Reading mutations in a minibinder against hemerythrin

The target is hemerythrin from Burkholderiales: MNTVEWSDALLLDFEPMDTVHREFVDLLALAQTAPDDALATTWRAVVAHTVRHFGSEDDWMRKTRFASAENHILQHRVVLNVLREGLVMAEAGRLAEVRDMAGELAVWFAKHTQSLDAALALHMRREPAGISAGAGGGATRQTAGGHTAQARY

The starting binder is a 65-residue minibinder: MSESEKYRLNALEILKLLIAYFDIHEELVSSDDDDDDSDDDDDKKEKKHRVYKALNKYANEYDSD

Modelled complex:
């Protein structure tokens, strides 16, 4: 069973992601070590957090037309379904399997953050309006580059 | 033992498959220098594609409406 724990190697230098990523890992670790009678409740919190976490990232990718969104969103959908099945398993008393699932999720999460999320974080840092507003608002065409102050000429 | 039973993967198996997808991709990228090798590299590309399709099928089954 892989132990779940946060590592600074997961930081992407993009505050909205780093915050929710740390919360995700901490919840997963809490679930992995939760008492038997608290595991299902804790896992439900993991599921709820992840719905919000992935939903926000998926929304960012769609609104900024991130080129690599398709595979990234697929992984989010797969993992959410895995987590939901884990809740069923926890409620059925298959607790050791759920703790193993938490460990495997941490393995997946490290690979996902260091590849797909890293690319998304870099993309979002270069898109000034990417999180706050529709970056594609027609300003981009032909003017090339800046939108306001200095952009254009 | 029925072949159809082997197509129903549980959640833990799906998660391991998702992890394997990264490993296959990483291996393809890092060994592409001598590309040509033989069947081995083509087998890995086909396996990666089958894994992707299985993940997509799983995701769609739970995204029912």
């Amino acid at each position: 069973m892989n132990t779940v724990e946060w590592s600074d190697a997961l930081l992407l230098d993009f505050e909205p992601m780093d915050t929710v990523h740390r919360e995700f890992v901490d919840l997963l670790a809490l679930a992995q070590t939760a008492p038997d009678d608290a595991l299902a409740t804790t896992w439900r919190a993991v599921v709820a957090h992840t719905v919000r976490h992935f939903g926000s990232e998926d929304d960012w990718m769609r609104k900024t037309r991130f080129a690599s969104a398709e595979n990234h969103i697929l992984q989010h959908r797969v993992v959410l379904n895995v987590l939901r099945e884990g809740l069923v398993m926890a409620e059925a008393g298959r607790l050791a399997e759920v703790r193993d699932m938490a460990g495997e999720l941490a393995v997946w999460f490290a690979k996902h953050t260091q590849s797909l999320d890293a690319a998304l974080a870099l993309h979002m840092r270069r898109e000034p309006a990417g999180i706050s507003a529709g970056a594609g608002g027609g300003a981009t065409r032909q003017t090339a580059g800046g939108h306001t102050a200095q952009a254009r000429y | 033992m029925s072949e159809s039973e082997k197509y129903r993967l549980n959640a833990l198996e799906i998660l391991k498959l998702l992890i394997a997808y990264f490993d296959i991709h990483e291996e393809l990228v890092s060994s592409d220098d001598d590309d040509d090798d033989s069947d081995d590299d083509d087998d890995k590309k086909e396996k990666k594609h089958r894994v992707y399709k299985a993940l997509n099928k799983y995701a769609n089954e739970y995204d029912s409406d």

All structures and changes in binding described here come from computation, and none has been measured.

What happens when the binder takes I19V and Y52F together? Ile19 rests against the target's Glu104, Val107, Trp108 and Lys111, and Tyr52 against its Leu74. Computed binding goes down, so the starting design remains the parent sequence. Phe52 still meets Leu74, but the shorter Val19 no longer reaches Glu104. That lost packing may be the cost, though the two mutations cannot be separated.

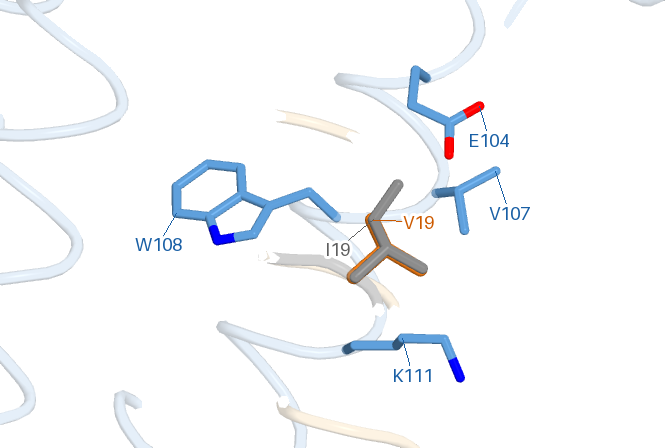
I19V is shown beside the target's Glu104, Val107, Trp108 and Lys111, with the old side chain gray, the new one orange and target residues blue. These views use one predicted model apiece and draw its polar contacts as dashes; the text follows the consensus of the predictions, so the two can differ.

How does the binder fare with N56E and A59V? Asn56 touches the target's Leu74, and Ala59 its Arg77. Computed binding goes up, and both mutations enter the parent sequence. Glu56 stays on Leu74, while Val59 adds Leu74 and Val78 to its Arg77 contact. The branched side chain probably fills hydrophobic space that alanine leaves open, offsetting a lost hydrogen bond between the binder's Asn60 and Arg77.

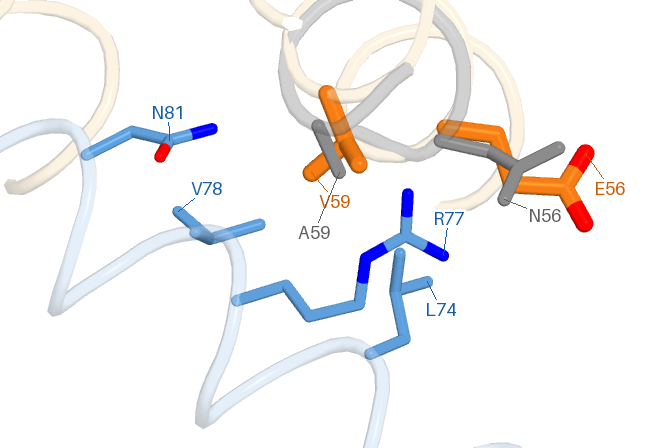
A59V and N56E are shown with the target's Leu74, Arg77, Val78 and Asn81.

What do I14L and I19Y do? Ile14 lies against the target's Val82, and Ile19 against the patch around its Trp108. Computed binding falls sharply, and both are dropped. The variant has no reliably predicted pose, so its contacts cannot be read. Tyrosine may be too bulky at position 19, but Leu14 could also be responsible.

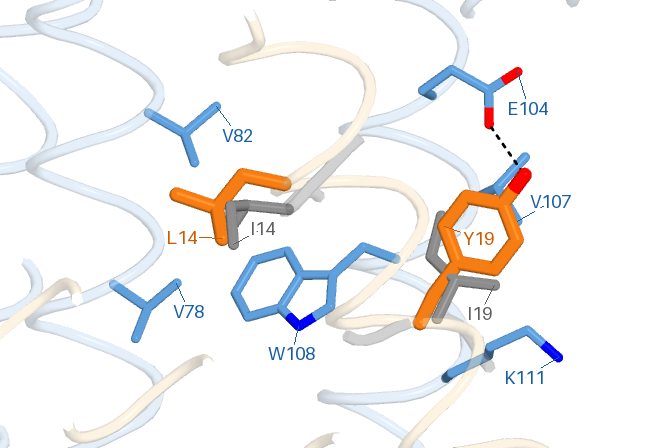
I19Y and I14L are shown with the target's Val82, Glu104, Val107, Trp108 and Lys111.

What follows from exchanging two aromatic residues through F22H and Y62K? Phe22 contacts the target's Gln75, Lys111, His112 and Leu116, and Tyr62 its Asn81 and Glu85. This pair raises computed binding and joins the parent sequence. His22 hydrogen-bonds to the target's Gln75 and Tyr153, while Lys62 keeps Asn81 and forms a salt bridge with Glu85. Both sites have polar neighbors, which plausibly favor side chains able to pair with them.

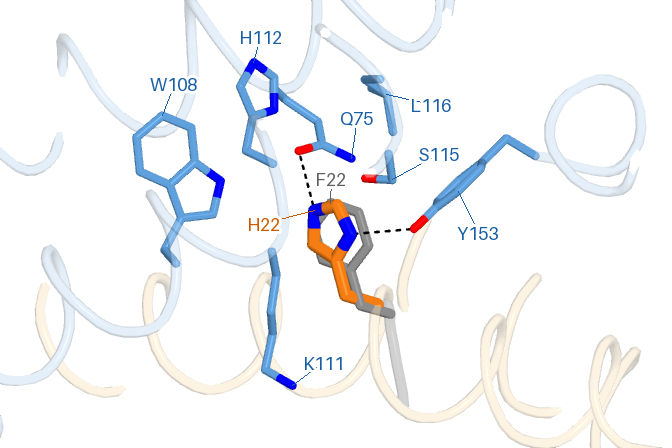
F22H is shown among the target's Gln75, Trp108, Lys111, His112, Leu116 and Tyr153.

What about V29I with V59W? Val29 touches the target's Ala149, and Val59 sits on its Leu74, Arg77 and Val78. The result is a large drop in computed binding, and the parent sequence stands. Ile29 finds no stable partner. Trp59 trades Val78 for Asn81, and the binder's neighboring Tyr58 loses its hydrogen bond to the target's Val82 backbone. A space that suits valine may be too tight for an indole ring.

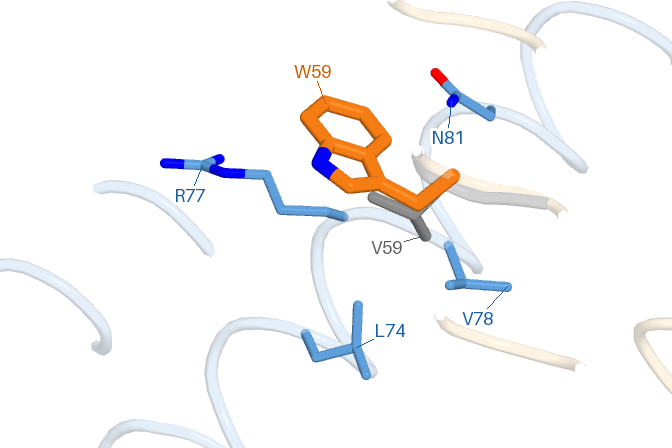
V59W is shown with the target's Leu74, Arg77, Val78 and Asn81.

How do two asparagines, A11N and Y21N, affect the binder? Ala11 meets the target's Val82 and Glu85, and Tyr21 its Tyr153. Computed binding goes down steeply, and neither is kept. Asn11 hydrogen-bonds to Glu85 while the binder's Tyr58 loses its own bond to that residue, and Asn21 only grazes the target's Gln75. Competition for Glu85, the missing ring at position 21, or both could explain this.

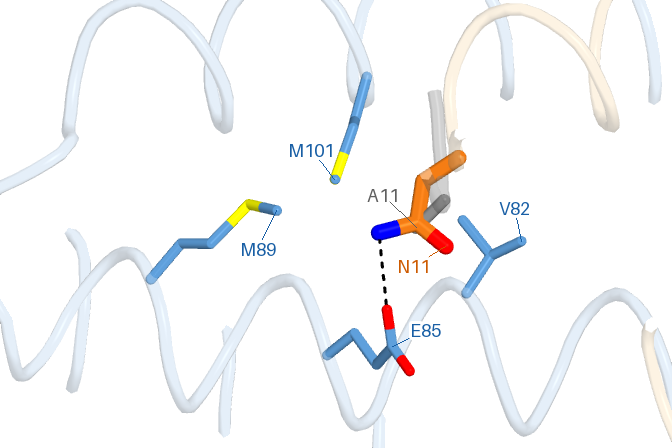
A11N is shown with the target's Val82, Glu85, Met89 and Met101.

What comes of L18A and K48R? Leu18 leans on the target's Gln75 and Trp108, and Lys48 hydrogen-bonds to its Arg152 backbone. Computed binding rises, and the parent sequence takes both. Ala18 makes only faint contact and Arg48 nothing lasting, so their own contacts do not explain the gain. However, the binder's Tyr21 now reaches the target's Asn71 and Gln75, and His22 reaches Trp108, although it loses its hydrogen bond to Gln75. Less bulk at position 18 may let the helix settle more snugly.

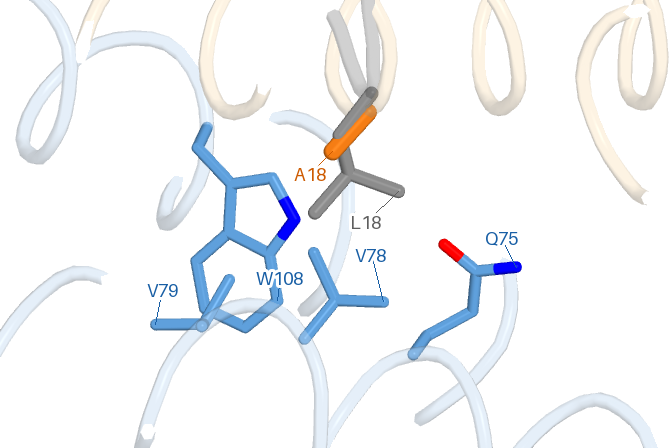
L18A is shown with the target's Gln75, Val78, Val79 and Trp108.

What if two tyrosines become tryptophans, Y21W and Y58W? Tyr21 touches the target's Gln75 and hydrogen-bonds to Asn71. Tyr58 covers its Val78, Asn81, Val82 and Glu85, hydrogen-bonding to Glu85 and the backbone of Asn81 and Val82. Computed binding holds about level, leaving the parent sequence unchanged. Trp21 loses the Asn71 bond but gains the target's Leu116 and a bond to its Tyr153 backbone. Trp58 keeps only packing on Asn81 and Val82, while the binder's Asn60 regains its bond to the target's Arg77. Gains and losses may cancel.

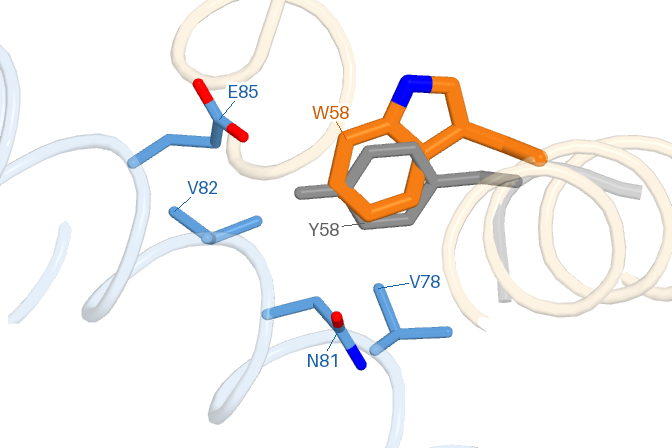
Y58W is shown with the target's Val78, Asn81, Val82 and Glu85.

Does Y58W behave differently alongside D33E? Asp33 has no regular contact with the target, whereas Tyr58 has its hydrogen bonds around the target's Val82. Computed binding barely moves, and the pair is set aside. Glu33 also stays out of contact, making this a cleaner view of Trp58. Tyrosine's hydrogen bonds appear replaceable when a large ring remains, perhaps helped by the returning bond from the binder's Asn60 to the target's Arg77.

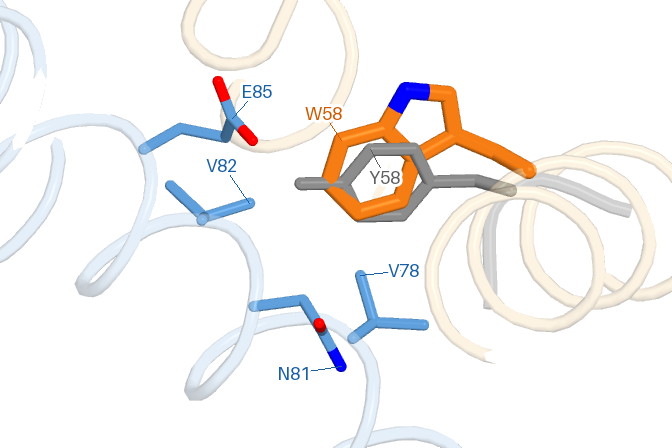
Y58W, from the variant with D33E, is shown with the target's Val78, Asn81, Val82 and Glu85.

And if Y58W comes with L55Q? Leu55, like Tyr58, lies on the target's Val78. There is little change in computed binding, so the parent sequence stays. Gln55 keeps Val78 and hydrogen-bonds to the target's Gln75, while the binder's Tyr21 loses hold of the target's Asn71. Trp58 packs as before. One polar contact seems to substitute for another.

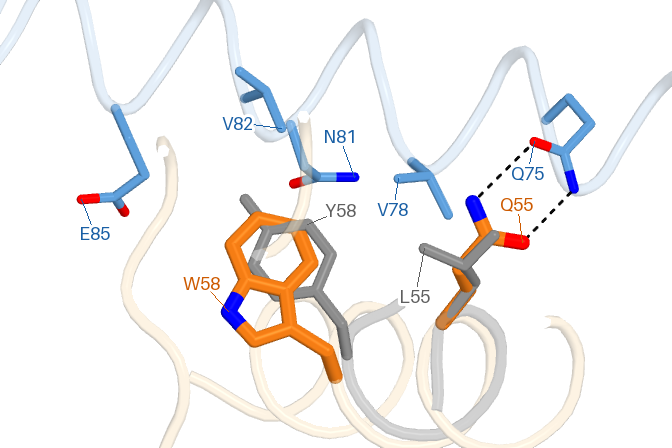
Y58W and L55Q are shown with the target's Gln75, Val78, Asn81, Val82 and Glu85.

Where do L17V and Y21W lead? Leu17 has no consistent partner on the target, and Tyr21 meets its Asn71 and Gln75. Computed binding stays about the same, and neither is adopted. Val17 remains out of contact, while Trp21 touches the target's Asn71, Leu116 and Tyr153, bonding to the backbone of Tyr153. Position 21 apparently accepts either aromatic ring.

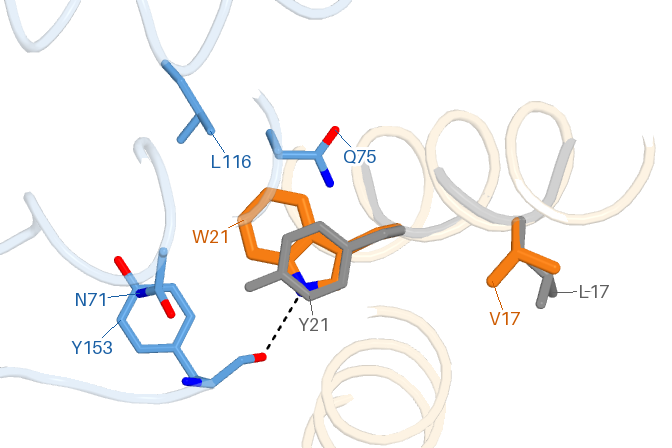
Y21W and L17V are shown with the target's Asn71, Gln75, Leu116 and Tyr153.

What is the effect of the adjacent mutations L15Y and K16H? Leu15 nestles among the target's Val82, Glu104, Leu105 and Trp108, and Lys16 touches its Glu104. Down goes computed binding, by a wide margin, and both are discarded. Tyr15 reaches the target's Met101 but loses Trp108, and His16 scarcely meets Glu104. This largely hydrophobic hollow probably fits leucine better than a longer ring with a polar tip, though His16 may contribute.

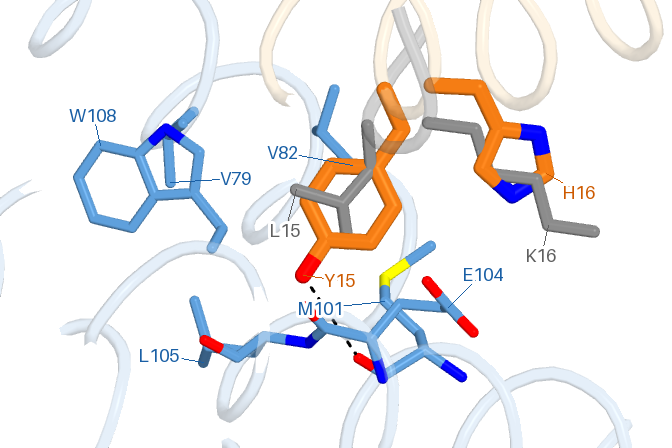
L15Y and K16H are shown with the target's Val82, Met101, Glu104, Leu105 and Trp108.

How does the interface respond to A11M and H25F? Ala11 touches the target's Glu85, and His25 just brushes its Asn71 and Leu116. Computed binding declines heavily, so the parent sequence is retained. Met11 spreads over the target's Val82, Glu85, Met89 and Met101, and Phe25 meets its Ser115 and Leu116. Yet the binder's Tyr58 loses Glu85 and its bond to the target's Asn81 backbone. As with asparagine, a larger residue at position 11 may crowd the tyrosine. Since Trp58 gives up those contacts harmlessly, their loss is unlikely to be the whole explanation.

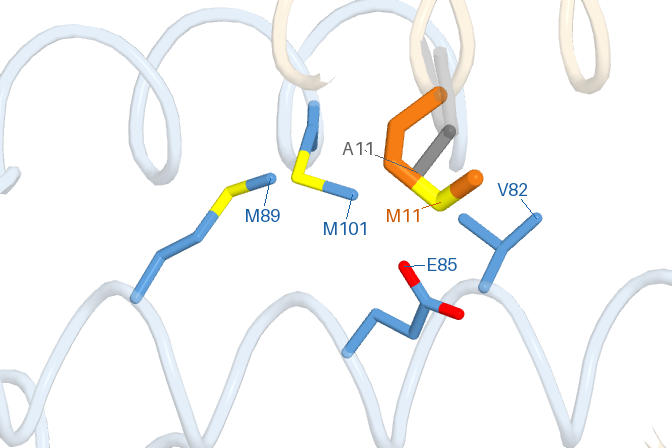
A11M is shown with the target's Val82, Glu85, Met89 and Met101.

What does E26D do together with Y58W? Glu26 hardly reaches the target's Ser115, and Tyr58 spans its surface from Val78 to Glu85. The variant leaves computed binding essentially unchanged and is not carried forward. Asp26 is just as marginal, and Trp58 again rests on Asn81 and Val82. Shortening a side chain with so little contact probably matters little.

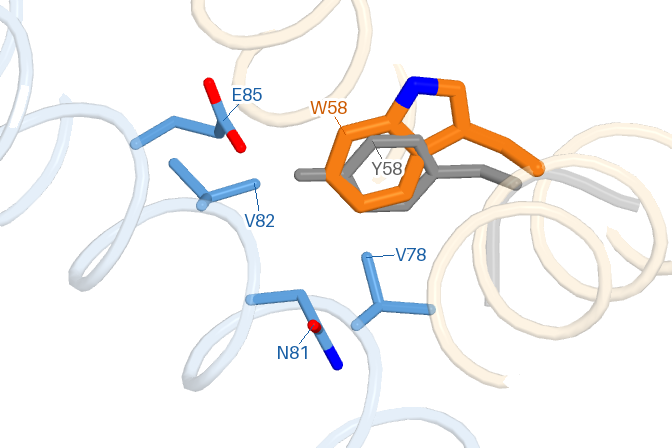
Y58W, from the variant with E26D, is shown with the target's Val78, Asn81, Val82 and Glu85.

What happens when K16Q and E26M remove two charges? Lys16 lies against the target's Glu104, and Glu26 skims its Ser115. Computed binding is roughly steady, and the parent sequence remains. Gln16 preserves the Glu104 contact, suggesting that a positive charge is dispensable there. Met26 adds packing on the target's Lys111 and Ser115, perhaps too exposed to count for much.

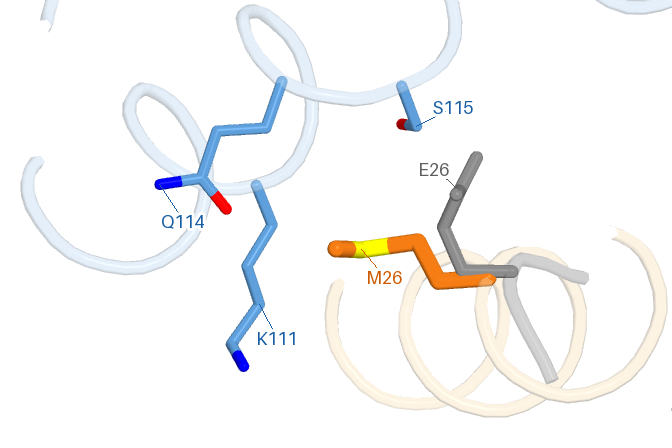
E26M is shown with the target's Lys111, Gln114 and Ser115.

How do H22W and E56M turn out? His22 sits among the target's Gln75, Trp108, Lys111 and His112, hydrogen-bonding to His112, while Glu56 touches its Leu74. A steep fall in computed binding rules the pair out. Met56 keeps Leu74, but Trp22 touches only the target's Lys111 and Ser115, and the binder's Tyr21 loses Gln75 and its bond to the target's Asn71. The double ring is probably too large for the histidine's niche.

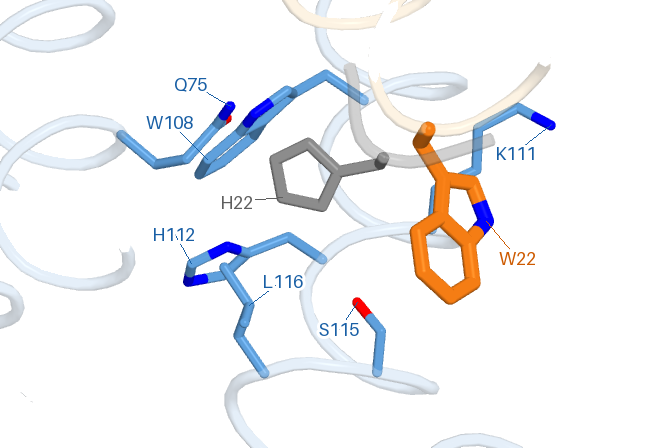
H22W is shown with the target's Gln75, Trp108, Lys111, His112, Ser115 and Leu116.

The best design carries L18A, F22H, K48R, N56E, A59V and Y62K. Its computed binding is far above that of the start, and its interface is confidently predicted. Its sequence is: MSESEKYRLNALEILKLAIAYHDIHEELVSSDDDDDDSDDDDDKKEKRHRVYKALEKYVNEKDSD

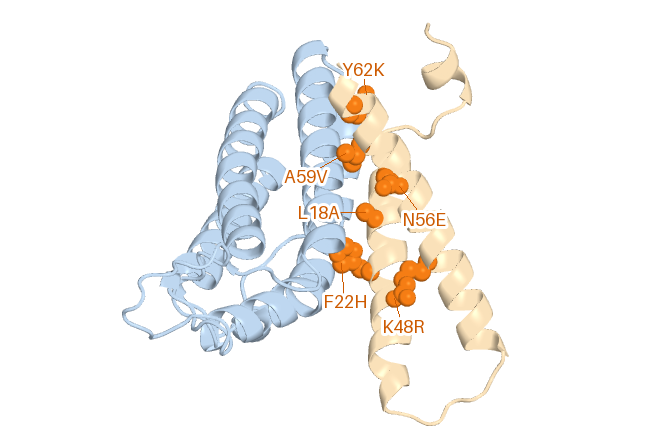
The final complex is shown with the target pale blue, the binder pale orange and the mutated side chains as orange spheres.

What does this target want from a binder? Because mutations come in pairs, preferences at single positions are inferences. On the binder's second helix, the predictions favor medium aliphatic side chains, Leu15 and Ile19, against the target's Trp108 region, with alanine at positions 11 and 18. They favor an aromatic ring at 21 and histidine at 22, beside the target's Asn71, Gln75 and His112, and the best design keeps a salt bridge from Asp23 to the target's Lys111.

On the third helix, the predictions favor valine at 59 over the target's Leu74 and Val78, tyrosine or tryptophan at 58, and Lys62 paired with the target's Glu85, while Asp63 pairs with its Arg77. They disfavor enlarging position 11, tyrosine at 15 or 19, tryptophan at 22 or 59, and trimming Ile19 or the ring at 21. Changes at the peripheral positions 17, 26 and 33 make little predicted difference.